Nanobody swaps against a response regulator receiver protein

The surface covered by the nanobody was a patchwork of helices, loops and a short stretch of strand on a response regulator receiver protein from Desulfovibrionales. It offered acidic side chains, nonpolar patches and exposed backbone. All structures here were generated by a model, and their effects on binding were predicted rather than measured.

Target: MSQHRQRLFIVEDEERIRHNLLLFFEDYEDELEVRTAATAEEALERLREEQADICLVDMRLPGINGNEFIRIAGEMGYCEHYLLHTGSIDLLDPETLAEIGLTSDDAFIKPCDLHEILHRIRQLRQQSES

Starting nanobody: QVQLQESGGGLVQAGGSLRLSCAASGHTPAIKVTGWFRQAPGKEREFVGAIRSRNGRTSYADSVKDRFTISRDNAKNTVYLEMNNLKPEDTAVYYCAAAWSGPVDVGNPALYHYWGQGTQVTVSS

Computed backbone of the complex, before any changes:
Amino acid sequence: MSQHRQRLFIVEDEERIRHNLLLFFEDYEDELEVRTAATAEEALERLREEQADICLVDMRLPGINGNEFIRIAGEMGYCEHYLLHTGSIDLLDPETLAEIGLTSDDAFIKPCDLHEILHRIRQLRQQSES
Amino acid sequence: QVQLQESGGGLVQAGGSLRLSCAASGHTPAIKVTGWFRQAPGKEREFVGAIRSRNGRTSYADSVKDRFTISRDNAKNTVYLEMNNLKPEDTAVYYCAAAWSGPVDVGNPALYHYWGQGTQVTVSS
């Protein structure tokens, strides 16, 4: 059984939401090492220096939006998996998700029970390790 | 930013073997999964198998299980498809594809971001 913590990187511009995510995931610090950024540009800089296992991305970001972030980070190999945490239901149609390599299992509409996101992270870890 | 080139296709007798190569160039650390797909004339493109970059784990379509093997040579940025005990129904154009995210459903071609141009495999009876 792996003893490595999964590296979770959260890109979220709203400070209150970012804080709430950090507080939730603090209860799981034995499983997860969590980093955050308020913008895609900051996230790309920090991910260049240290990659992540999972990137949780808000689709509506100032500057480089979440869709463009995922394309850039994906082309650079910065994250193993990408998850969406979005307030926009329009971004969940299968064709739009497929353009960035995701399915509906990877998208979470705000507000959501954060245990759903944690469950998906655990699933992805198991699949990667099996 | 990633280019894929298949090679190794050709004409082979039933029961024979071929090894296909998928050479990757460009920013290859972005590749998280490499998959093989095939398409026979008049049919839909179908999944053959895939290999994950992180741990080298493979998965295969039931129709080729136990006859085909995927391996890799990281020094050459090349993934191989070794096809044994070939049958006429294996006749198709074979494509390699790559994804910069490790999709759970590696058999879904819509989740792959880069595609090669294909190499023809013809199995005569």

Numbering is sequential along each chain, without an antibody scheme. Each round altered the parent sequence, meaning the best design up to that point.

1. R57→Y + S101→R was predicted to be damaging. The binder's R57, in CDR2, had hydrogen-bonded to the backbone of target E129 and S130, while S101, in CDR3, lay against target Y82. The variant could not be placed reliably, so neither swap could be singled out, and both were discarded.

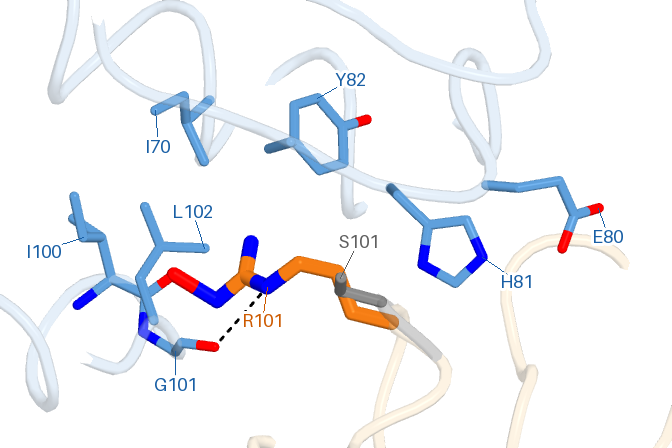
S101→R near target H81, Y82 and G101, with the old side chain gray, the new one orange and target residues blue. Only one of the repeated predictions is pictured each time, with dashes for its possible hydrogen bonds; the text counts only contacts that most of the models share.

2. With A30→N + R57→K, predicted affinity fell. A30, in CDR1, had rested against target E75. Asparagine added size and polarity there, while lysine kept the charge of R57 but lacked its branched hydrogen-bonding group. Without a dependable model of the complex, either could have been responsible, and the parent sequence stood.

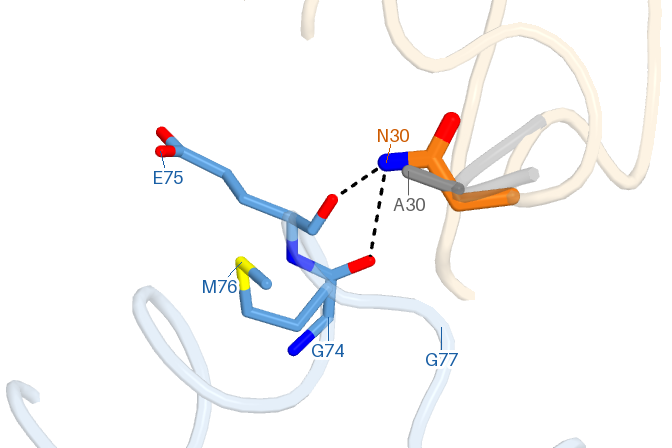
A30→N beside target G74, E75 and M76.

3. W100→N underperformed in silico. This CDR3 tryptophan had spread across target I70, R71, G74, E75, Y82 and I100. The variant's position was uncertain, but a small amide probably could not replace the broad surface of the indole ring. Tryptophan stayed.

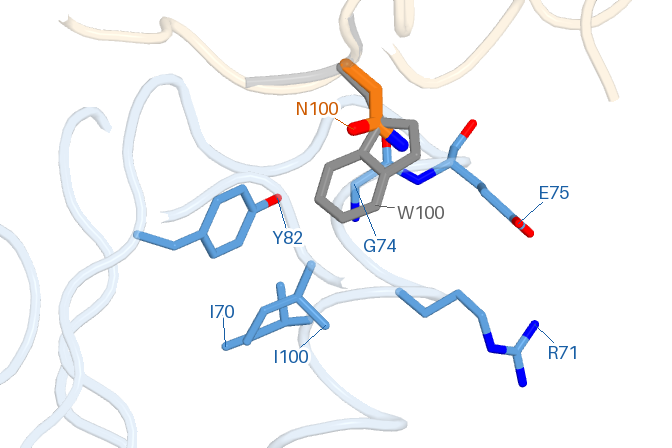
W100→N, overlaid on the parent's pose, among target R71, G74, E75 and I100.

4. R54→G was predicted to be deleterious. R54, in CDR2, had formed a salt bridge with target D53 and a hydrogen bond with target S128. Glycine removed that side chain and may have loosened the loop, although no reliable arrangement emerged to confirm this. The swap was dropped.

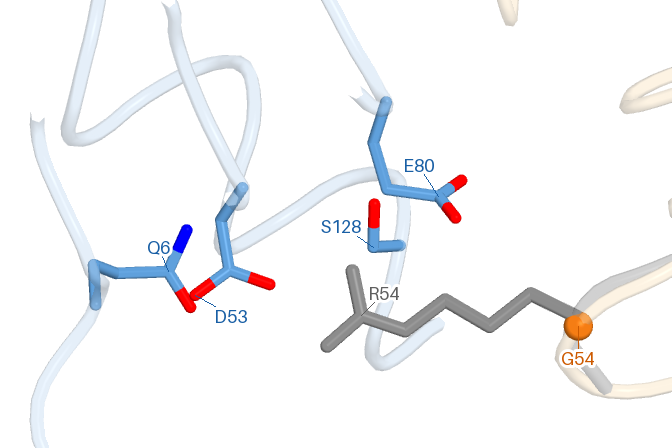
R54→G near target D53, E80 and S128.

5. Predicted affinity rose with S101→N + V104→I + H113→Q, which became the parent sequence. Where serine had simply touched target Y82, the binder's N101 hydrogen-bonded to the backbone of target Y82 and G101 and nestled against both. The larger I104 kept valine's contact with target Q127 and also reached L124. Q113, like the histidine before it, stayed at the fringe. The new hydrogen bonds and nonpolar contact were plausible contributors, but no swap was tested alone.

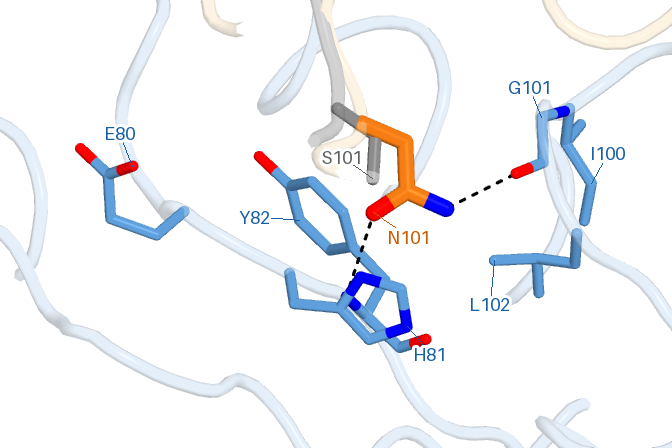
S101→N beside target Y82 and G101.

6. R54→H + G102→Y underperformed by a wide margin in silico and was rejected. In this parent, R54 only grazed target D53, E80 and S128, whereas the binder's G102 used its backbone to hydrogen-bond with target E80 and H81. A bulky ring might have disturbed that close approach, but the variant had no trustworthy placement, and histidine could have shared the blame.

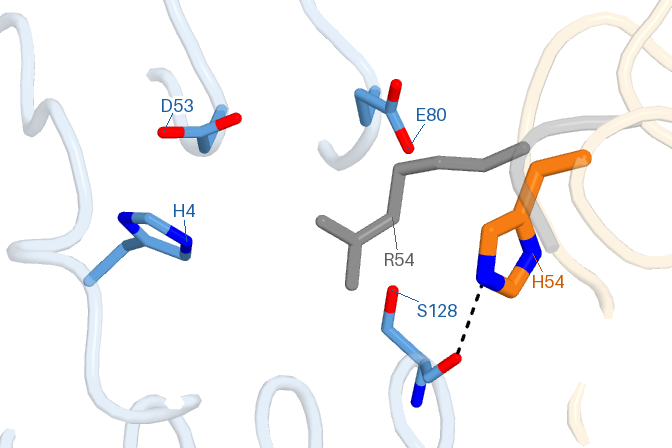
R54→H near target D53, E80 and S128.

7. A30→P + R52→Y + G102→L was predicted to be severely damaging. A30 had contacted target E75, R52 had brushed target Q127, and G102 had paired with the target's backbone. Proline may have strained CDR1, or leucine may have crowded that pairing. No convincing complex was obtained, and none of the swaps was kept.

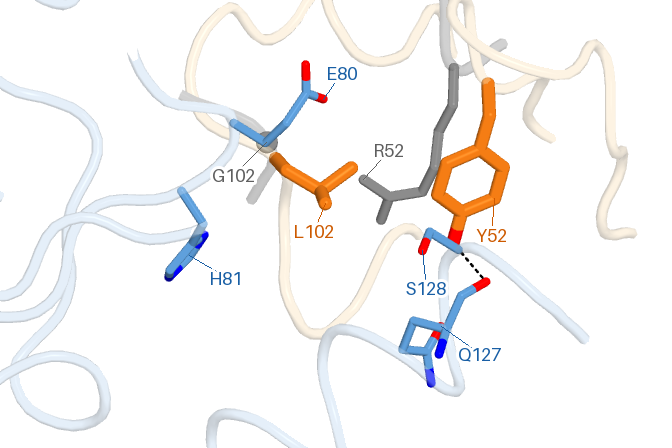
G102→L and R52→Y near target E80, H81 and Q127.

8. A110→G was predicted to be neutral, leaving the parent sequence unchanged. Both alanine and glycine merely skimmed target A98, suggesting that the methyl group at this CDR3 position contributed little.

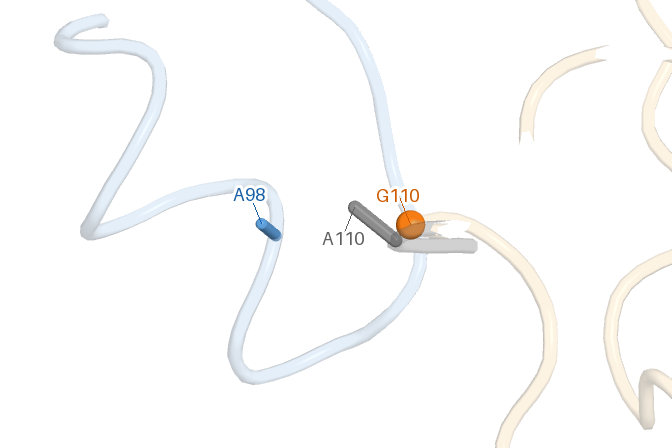
A110→G beside target A98.

9. Predicted affinity fell steeply with R52→L + G102→L + L111→I, and the set was discarded. R52 had been peripheral, but the binder's L111 had lain along target G101, L102 and T103, a fit that isoleucine's different branching might have upset. The variant could not be positioned with confidence. As in rounds 6 and 7, suspicion fell on a bulky replacement for the binder's G102, though none was tested alone.

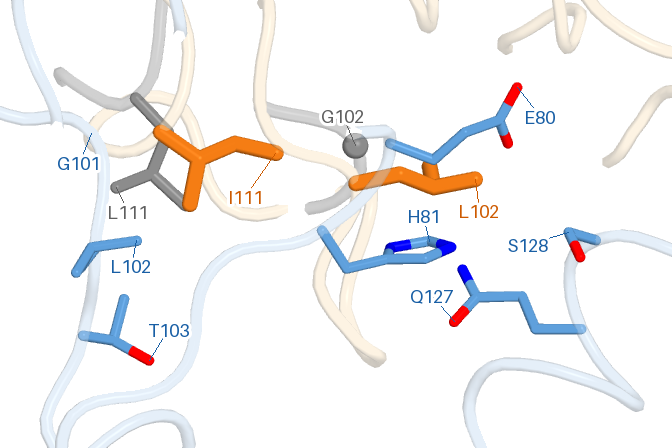
G102→L and L111→I with target E80, H81, L102 and T103.

10. K32→R was predicted to be strongly deleterious. K32, in CDR1, had hydrogen-bonded to the backbone of target G77 and formed a salt bridge with target E80. Arginine preserved the charge yet gave no dependable complex, implying that lysine's slimmer shape or compact amino group mattered. Lysine was retained.

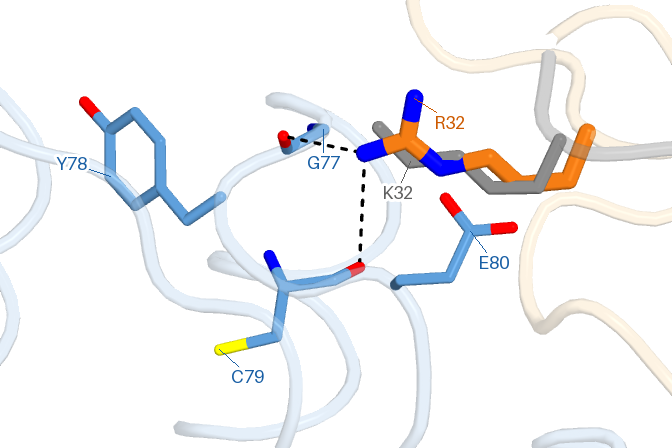
K32→R beside target G77, C79 and E80.

11. G102→N greatly outperformed the parent sequence in silico and replaced it. Asparagine preserved glycine's backbone hydrogen bonds to target E80 and H81, settled against both residues, and added hydrogen bonds to target E80 and Q127. In CDR2, R52 and N55 gained hydrogen bonds to target Q127, and N55 now leaned on target S128, although the binder's I104 lost its contact with Q127. The site therefore had room for a side chain. A compact amide probably satisfied these polar neighbors in a way that leucine or tyrosine could not.

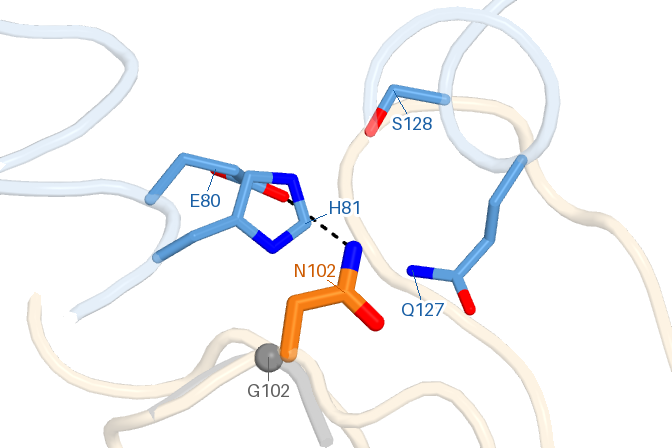
G102→N among target E80, H81, Q127 and S128.

12. With K32→M + A110→N, predicted affinity fell sharply, so neither swap was carried forward. Methionine still touched target E80 but lacked the positive charge and the hydrogen bond to target G77, while N110 stayed marginal beside target A98. Elsewhere, the binder's N55 lost its packing against target S128, and N102 lost a hydrogen bond to target Q127. A new salt bridge from R54 to target E80 did not compensate. Together with round 10, this pointed to the loss of lysine as the likelier cause.

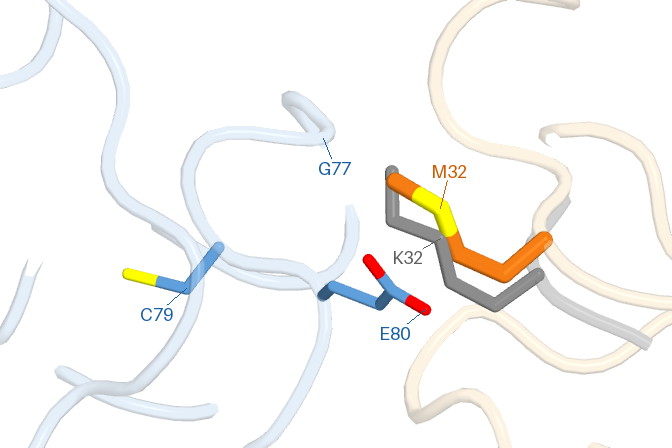
K32→M beside target G77, C79 and E80.

13. A110→S + Y114→W was predicted to be advantageous and became the parent sequence. Tyrosine had scarcely reached target E75, whereas the larger tryptophan lay against it. S110 remained at the edge near target A98, and the binder's R54 gained a salt bridge with target E80. The added ring surface was the most direct explanation, although the swaps were not separated.

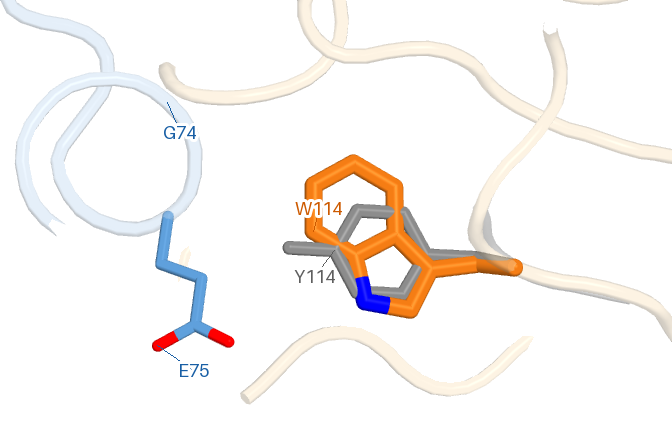
Y114→W beside target G74 and E75.

14. A30→S + W100→V was predicted to be highly damaging and was set aside. The binder's W100 had covered target R71, G74, E75 and I100 and hydrogen-bonded to the backbone of that isoleucine, while A30 also met E75. The variant's placement was unresolved. Valine lacked both the reach and the side-chain hydrogen-bond donor of tryptophan, a likely cost given round 3, though serine may have added to it.

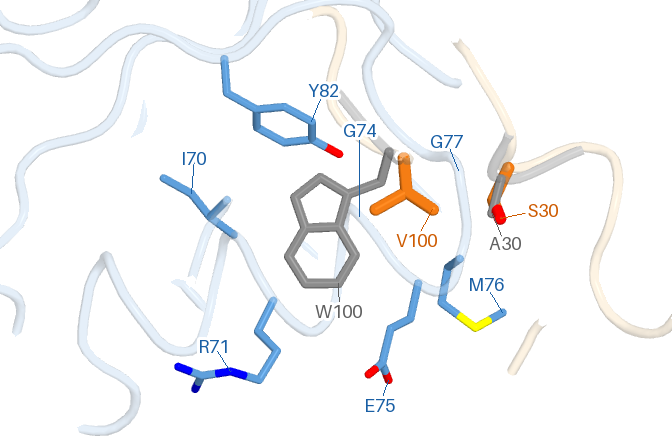
W100→V and A30→S, overlaid on the parent's pose, near target R71, G74 and E75.

15. R52→G + N55→R + S110→P markedly underperformed in silico, and the parent sequence stood. R52 had hydrogen-bonded to target Q127, and N55 to the backbone of target Q127 and S128. Removing one side chain and lengthening the other may have dismantled this network, while proline could have distorted CDR3. No reliable structure was available to distinguish these explanations.

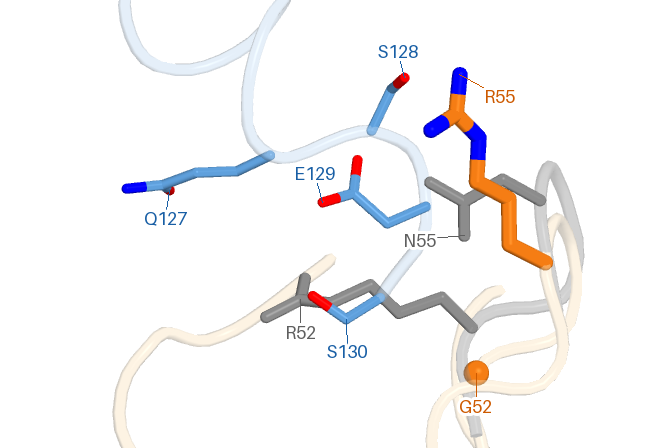
N55→R and R52→G near target Q127, S128 and E129.

The best design came from round 13 and carried S101→N + G102→N + V104→I + A110→S + H113→Q + Y114→W. It far outperformed the starting nanobody in silico, and its interface was modelled with confidence.

Final nanobody: QVQLQESGGGLVQAGGSLRLSCAASGHTPAIKVTGWFRQAPGKEREFVGAIRSRNGRTSYADSVKDRFTISRDNAKNTVYLEMNNLKPEDTAVYYCAAAWNNPIDVGNPSLYQWWGQGTQVTVSS

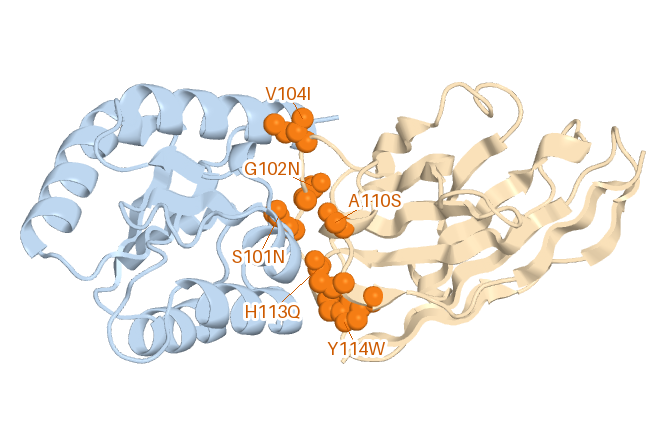
The final complex, with the target pale blue, the binder pale orange and side chains that differ from the start as orange spheres.

Against this target, the predictions favored a CDR3 combining broad rings with compact amides. On the binder, W100 covered the helix around target G74 and E75, N101 bonded to exposed backbone, and N102 linked target E80, H81 and Q127. Of the retained swaps, only G102→N was shown to be beneficial on its own. Nonpolar contacts from I104, L111 and W114 accompanied this core, although their individual value remained untested.

Outside CDR3, the predictions favored lysine at binder position 32, facing target G77 and E80, and arginine at 54, facing target D53 and E80. Less directly, they supported the hydrogen-bonding R52 and N55 near target Q127. Position 110 tolerated small residues. They argued against shrinking W100, stripping the side chain from R54, exchanging K32 even for arginine and, judging from combined swaps only, putting leucine or tyrosine at position 102.